# A minibinder against a Bacteroidota DNA glycosylase

The surface this binder covers mixes oily side chains, positive charges and exposed backbone. Tyrosines and methionines lie along a pair of strands and the turn between them, near a short helix that carries an arginine and a loop that runs into another helix. It belongs to a putative 3-methyladenine DNA glycosylase from Bacteroidota.

Target sequence: MNQNRLKADFYQRDVLLVAPDLLGKQLVRVLPNGIKLNHLITEVEAYKGIDDLACHASKGKTERNKVMFMQGGLVYVYLIYGMYWMLNVVTSVEGVPEAVLIRGITDYSGPGRLTKHLQIDKSFYAENLMESSRIWIEDIGFSPEFTTTPRIGVDYAGSYWANIPWRFIVE

The starting design is a helical minibinder of 63 residues: MTLEEMREEAVRILREYIETGEDKKAFKKRLLQAFKGFELEDIEEMMESLTPDESKAHHEIFQ

Folding the sequences together gives this model.
């Protein structure tokens, strides 16, 4: 079937446009055994570049975060607490370090729960969502209502960035 | 161990780090032990209850 797979022009936009537009899109994961998982994206957070003190890029380019500086549509994964993979989608054009954190999908609310279910690991670093045979995102014609709140766990970034409403949640 | 007991232990460790500022690796190991058996979402709930100083300490330790 021709998948309505999101293409470069979707991802290569400002993170604040991409993040809410990802809500209601279908995240597709093809497991090694051939089973295909389909889930709607229900919760995301936007992280916007050098000036955003909650964004990994605020400390400059590192070996870990260098994919954020590449083209939009690449996967950025990192491990926290030695045990939970965080799944991010790089946005904007090359040189502009912005990304969307996927925090929830249908049936799996929580960034660690969803990556465990989807069997996300280190091998997904820099995976190309536009070409991958094992993970991608599709437009299925659904644009849900959503609300915004501050992002979770970013109080260290100071009052302004801790309170900016860049967490987007399907109602 | 309950979520509240984990929170109390995590806060104790973070306050000690704030007071001493040394051996970040040892504090990281202690925090990871306190988080053992909890889902990421439980840890995030605990983090929402931290003071700004404690949140900053956590960030420094895991940076």

All structures and binding outcomes here are computed, not measured. Each trial makes a substitution in the binder and compares it with the baseline, the best design up to that point.

## Helix 3 and the loop that follows

Does E48A, in helix 3, make the binder hold the target better? No, predicted binding stays about the same. The glutamate packs against the target's I152 and hydrogen-bonds to the backbone of G153, whereas alanine keeps no steady contact. Those interactions appear to be worth little, perhaps because water serves these groups equally well.

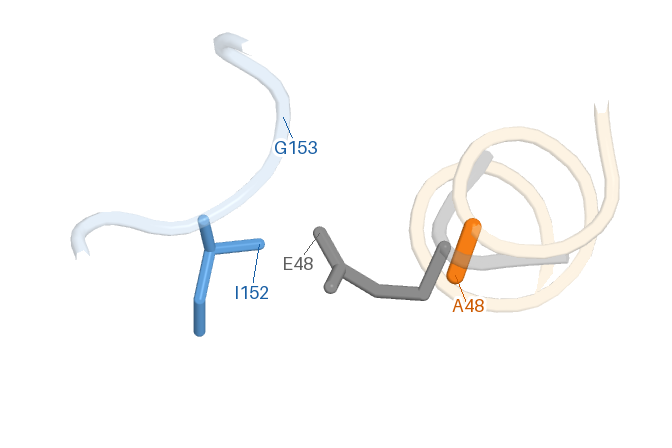
E48A beside the target's I152 and G153, with the old side chain gray, the new one orange and target residues blue. Here and below, any dashes link polar atoms that lie close in one sampled model; the text counts only contacts that most of the models share.

What happens to binding with L40Q, near the start of the same helix? It is predicted to get far weaker. The leucine nestles among the target's I80, Y81, Y84, M86, P111 and G112, and with glutamine the complex has no reliable placement. A polar amide is probably a poor occupant of this largely hydrophobic pocket.

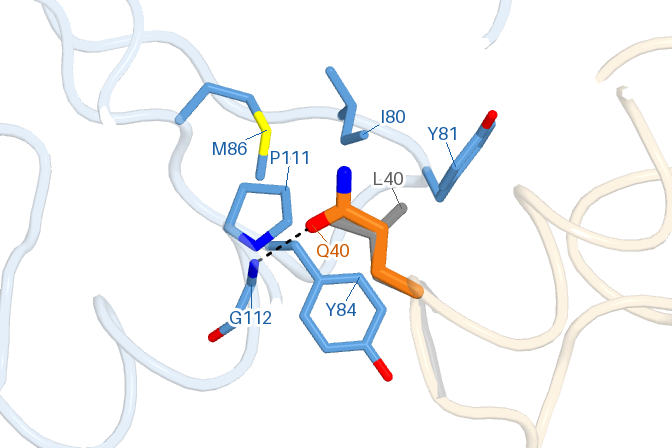
L40Q among the target's I80, Y81, Y84, M86, P111 and G112.

Is the effect of E48K on affinity positive, negative or null? Essentially null, by prediction. Lysine still lies against the target's I152 but gives up the hydrogen bond to G153. Since both removing and reversing the charge change so little, this position seems to have no strong electrostatic preference.

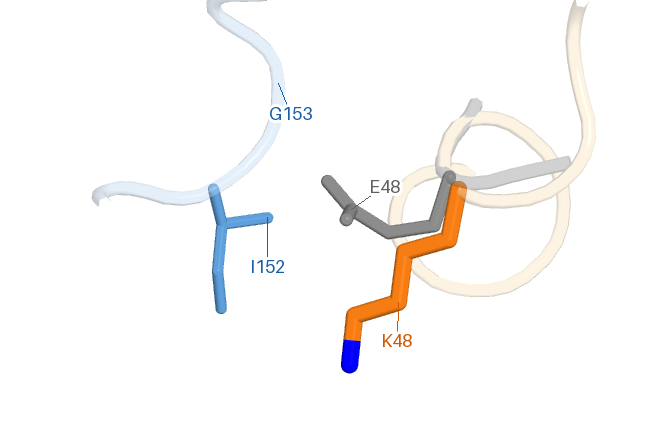
E48K with the target's I152 and G153.

Is I43L, also in helix 3, likely to harm binding? Yes, the predicted harm is large. Isoleucine rests on the target's Y81, while the leucine variant cannot be placed with confidence. The two side chains have the same atoms but branch at different points, so the likely issue is shape, either against the tyrosine or within the binder.

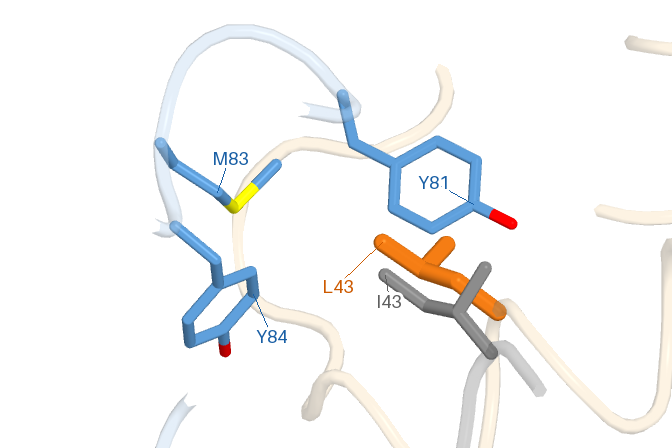
I43L near the target's Y81, M83 and Y84.

Is L50Q, in the loop after helix 3, bad news for the binder? Yes, predicted binding falls sharply, and no dependable pose emerges. The leucine only grazes the target's D155, so its interface contacts do not explain the loss. It may instead help hold the binder's own helices in position.

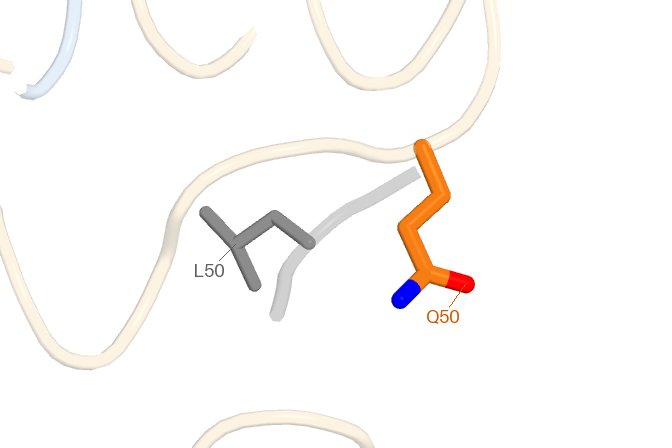
L50Q laid onto the earlier design's pose, with no target residue close enough to be drawn.

## Helix 4 and the faces of Y81 and Y156

Suppose F62T is introduced near the end of helix 4: what happens to binding? Probably little, according to the prediction. Phenylalanine packs against the target's Y81, and the smaller threonine only brushes it. A full aromatic contact from this position appears dispensable in this baseline.

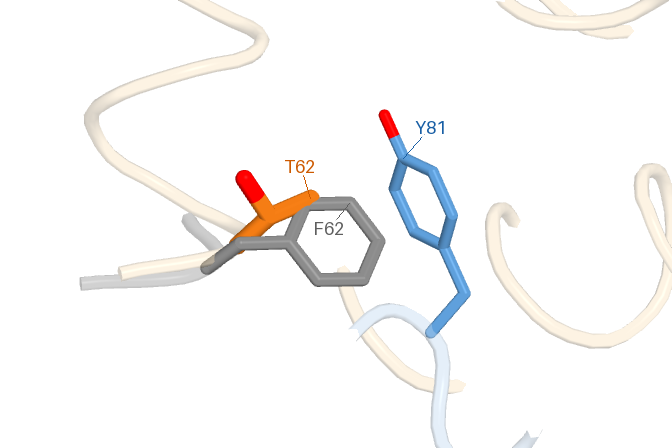
F62T beside the target's Y81.

Does I43F, back in helix 3, improve binding? No, it is predicted to bind far worse. Isoleucine's contact with the target's Y81 gives way to a complex with no trustworthy arrangement. An aromatic ring might seem a natural partner for tyrosine, but leucine and phenylalanine both fare badly here, suggesting a space that suits isoleucine's particular shape.

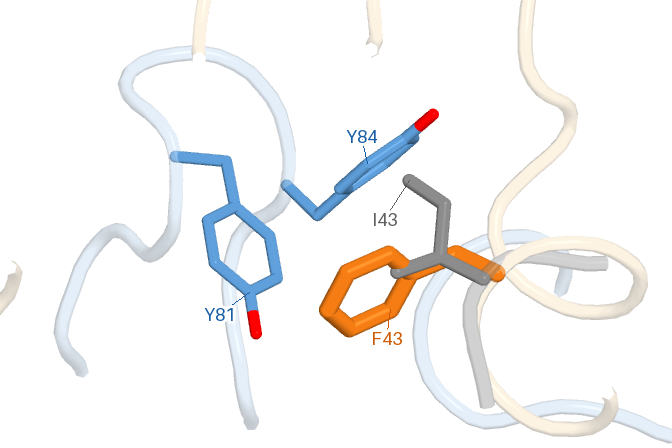
I43F near the target's Y81 and Y84.

What happens to binding with K56R, in helix 4? Predicted binding is roughly unchanged. Lysine just reaches the target's Y156, whereas arginine packs against it, and the binder's L40 gains a backbone hydrogen bond to the target's Y84. Arginine's flat guanidinium group is generally a good partner for aromatic rings, yet the added contacts bring no clear benefit.

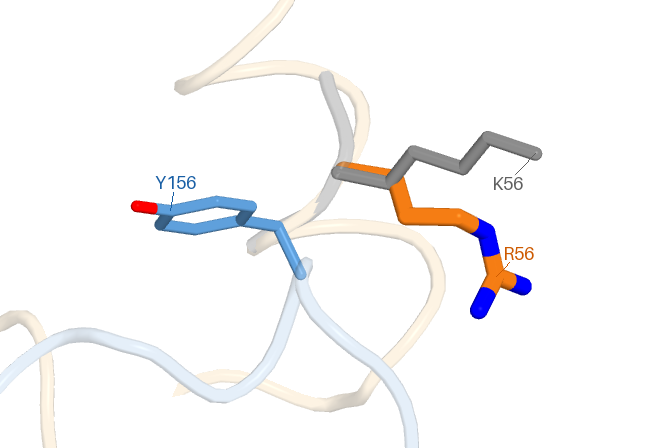
K56R beside the target's Y156.

Is the effect of P52L, at the start of helix 4, positive, negative or null? The predicted effect is positive, and this design becomes the baseline. Proline has no steady target contact, while leucine lightly touches the target's D155 and Y156. The backbone hydrogen bond from the binder's L40 to the target's Y84 also appears, but it did so with K56R to no effect. A little extra nonpolar contact, or a backbone freed from proline's ring, is a more plausible cause.

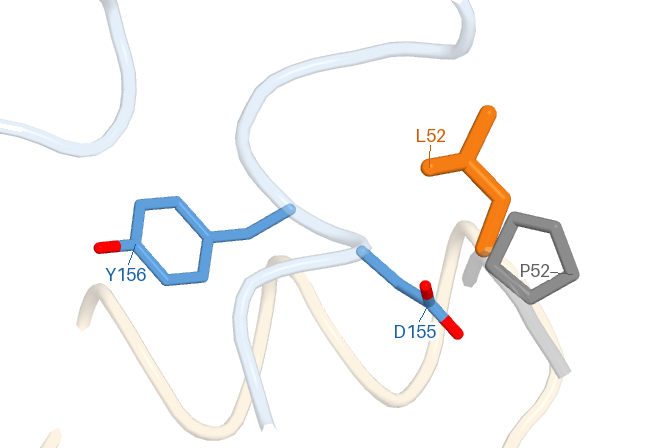
P52L with the target's D155 and Y156.

Is H58F, further along helix 4, likely to be harmful? Yes, on this baseline predicted binding weakens. Histidine both packs on the target's Y81 and hydrogen-bonds to it, and phenylalanine keeps only the packing.

Elsewhere, the binder's F35 leaves the target's Y81, its S55 leaves D155, and its L40 loses the backbone bond to Y84. L40 gains packing on the target's G112, and the binder's E41 gains packing on P111 and a bond to the G112 backbone. With so much shifting, the loss cannot be pinned on the histidine's hydrogen bond alone.

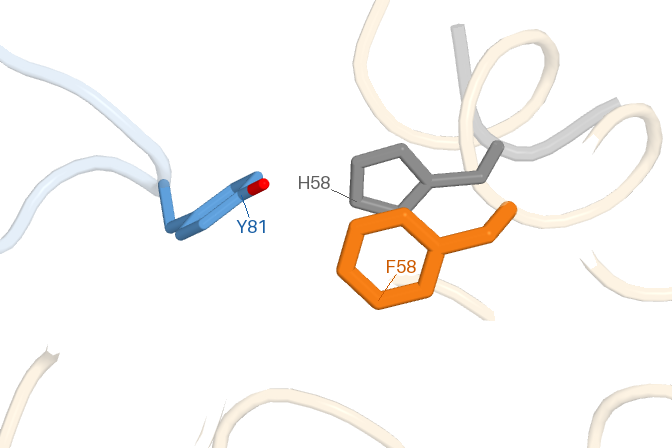
H58F beside the target's Y81.

## The middle of the interface

Is E44W, in helix 3, bad news for binding? Yes, the prediction is far worse. The glutamate forms a salt bridge with the target's R103 and packs on I152; tryptophan does neither and leans on P111 instead. Losing the charge pair is a likely cause, although the bulky ring may also fit poorly.

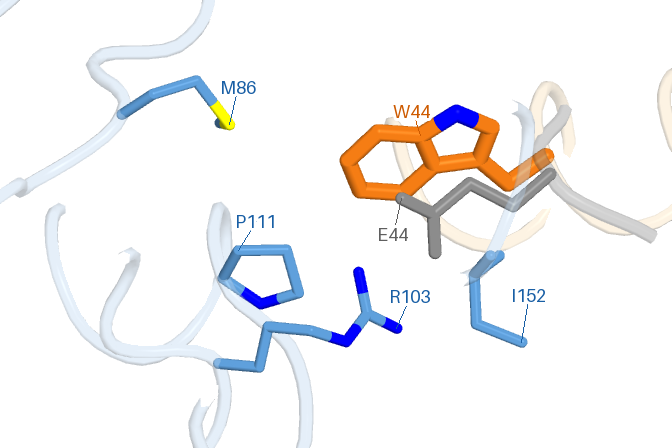
E44W among the target's M86, R103, P111 and I152.

Suppose the loop after helix 3 carries L50A: how does binding respond? It is expected to weaken greatly, with no convincing pose for the complex. Again, the leucine's faint touch on the target's D155 hardly accounts for this. Both polar glutamine and small alanine are costly, which fits a structural need for a large hydrophobic side chain.

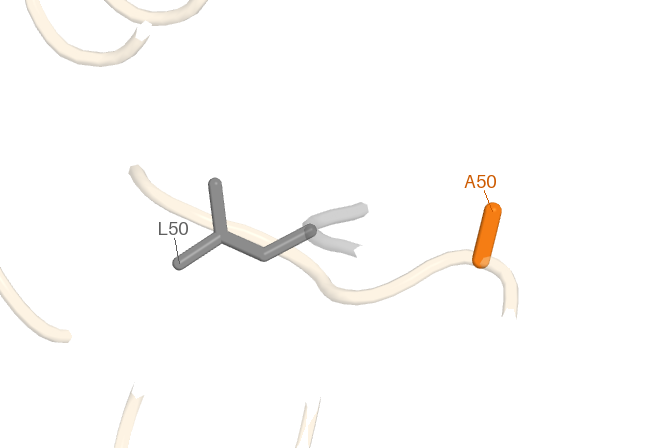
L50A placed on the earlier design's pose, where no target residue lies near enough to be drawn.

## Helices 2 and 4 along the tyrosines

Does L32K, in helix 2, make the binder hold the target better? Yes, predicted binding goes up, and L32K joins P52L in the baseline. Both leucine and lysine pack on the target's Y81, and the only other change is that the binder's S55 loses contact with the target's D155. The contacts therefore leave the gain unexplained. Lysine may suit a partly exposed site, offering its hydrocarbon stem to the ring and its charge to water.

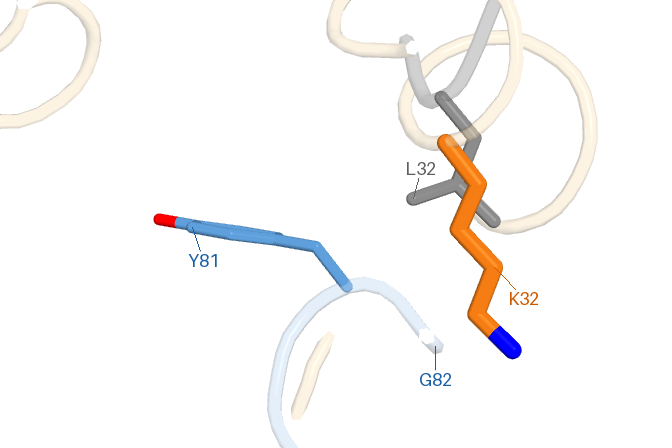
L32K beside the target's Y81 and G82.

What happens if K56R is made on this baseline? Very little, in the prediction. Lysine now packs on the target's Y156 already, and arginine keeps that contact while adding a hydrogen bond to the same residue's backbone. A new bond need not pay off, since its partners must first give up their bonds to water.

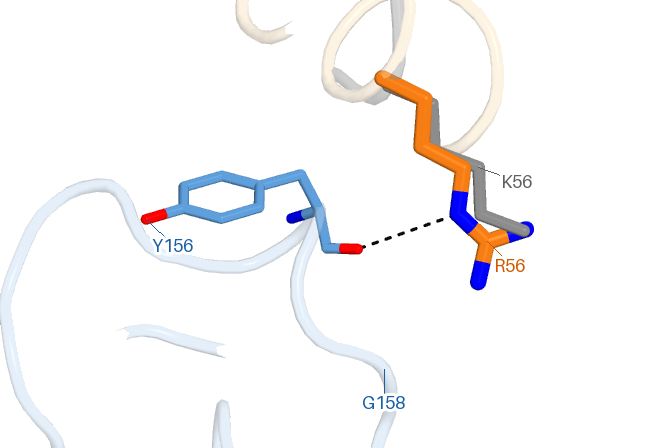
K56R with the target's Y156 and G158.

Is the effect of F62N, in helix 4, positive, negative or null? Strongly negative, by prediction. Phenylalanine packs on the target's Y81, and with asparagine the binder's placement becomes uncertain. Threonine was tolerated, so losing the ring seems an incomplete explanation. Asparagine lacks threonine's methyl group and is a poor helix former, but the baseline has also changed between the two trials.

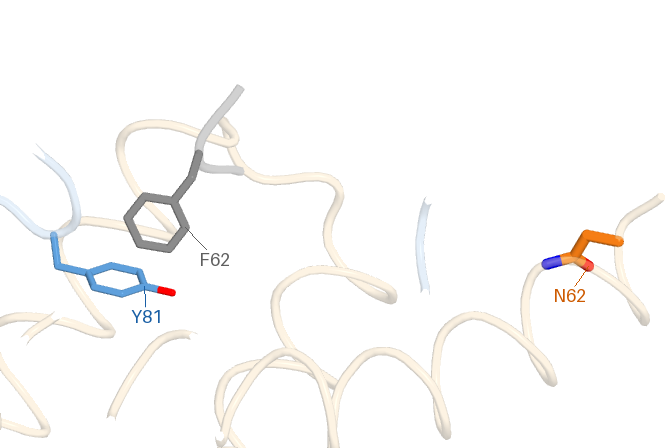
F62N laid onto the earlier design's pose, beside the target's Y81.

Is H58F likely to be harmful now that the binder carries K32? No, it is predicted to be beneficial, and it enters the baseline. As before, phenylalanine keeps the packing on the target's Y81 and drops the hydrogen bond. This time the binder's K32 and F35 move from Y81 to the target's M83, and its I43 gains contact with Y84, while its L40 again loses the backbone bond to Y84.

The two H58F trials differ only in L32K. Lysine at position 32 may permit a repacking that leucine does not, so a substitution's worth can depend on the rest of the binder.

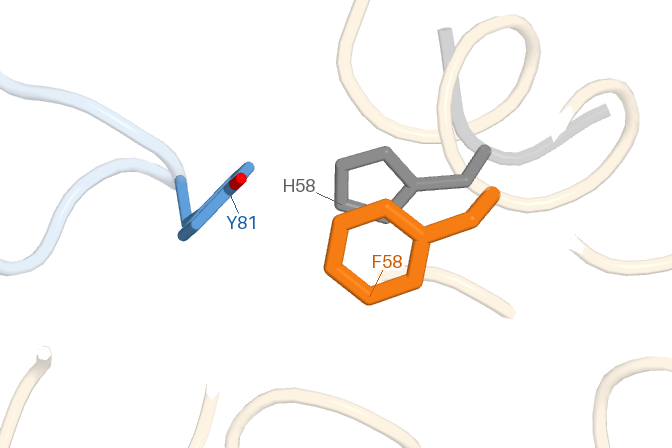
H58F with the target's Y81.

## The contacts at R113 and Y156

Is E41A, near the start of helix 3, bad news for binding? Yes, the predicted loss is large. The glutamate forms a salt bridge with the target's R113, hydrogen-bonds to the backbone of G112 and R113, and packs on G110, P111 and R113. Alanine keeps no steady contact, and the binder's L40 and L52 also lose their contacts with the target's G112 and D155, respectively. The carboxylate probably caps the start of the target's helix, where exposed backbone NH groups favor a negative charge.

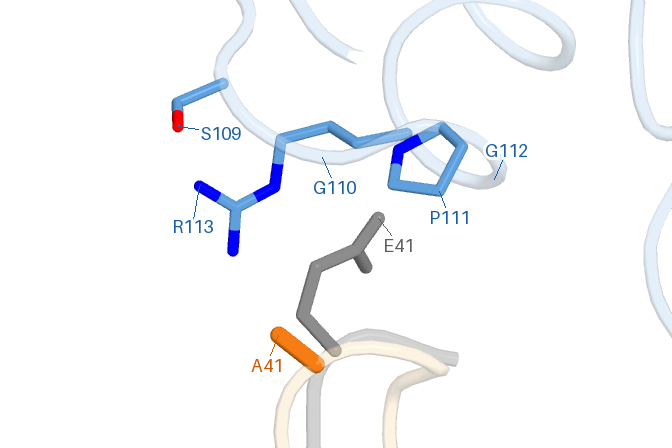
E41A beside the target's S109, G110, P111, G112 and R113.

Suppose K56R is introduced alongside F58: what happens to binding? The prediction shows little change. Arginine turns a glancing contact with the target's Y156 into proper packing, but on every baseline tried, the two basic residues appear interchangeable.

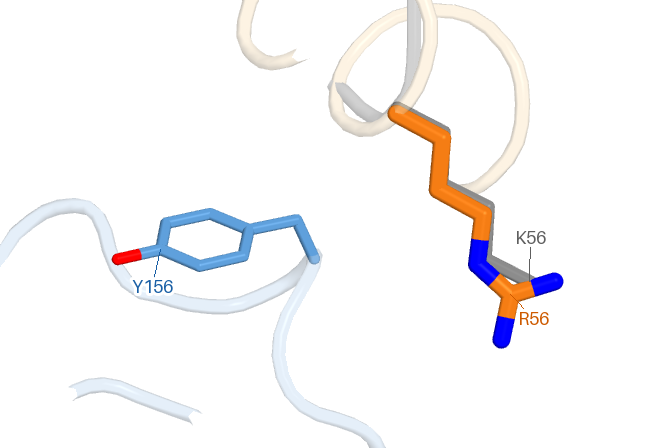
K56R next to the target's Y156.

## What this target wants

The best design carries L32K/P52L/H58F. It is predicted to bind far better than the starting design, and its interface is modelled with confidence.

Final sequence: MTLEEMREEAVRILREYIETGEDKKAFKKRLKQAFKGFELEDIEEMMESLTLDESKAFHEIFQ

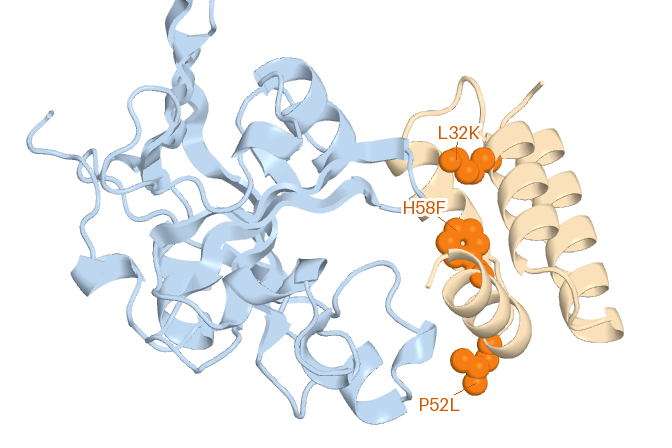
The whole final complex, with the target pale blue, the binder pale orange and the side chains that differ from the start as orange spheres.

The predictions favor a tightly specified helix 3. The binder's L40 fills the hydrophobic pocket lined by the target's I80, Y81, Y84 and M86, and its I43 fits against Y81 and Y84. Beside them, the predictions favor acidic side chains: E41 for the target's R113 and the backbone around it, and E44 for R103. The binder's E39 also pairs with R113, though no trial tests it.

Around that center, the predictions favor lysine at binder position 32, near the target's M83, and leucine at 52, near D155. Phenylalanine at 58 is favored against Y81 when K32 is present, but not with L32. The binder's L50 is worth keeping, probably for the fold. Position 62 accepts phenylalanine or, in the starting design, threonine, while the substitutions tried at 48 and 56 make little difference.

The predictions argue against a polar residue at 40, a differently shaped hydrophobe at 43, loss of the glutamate at 41 or 44, a small or polar residue at 50, and asparagine at 62.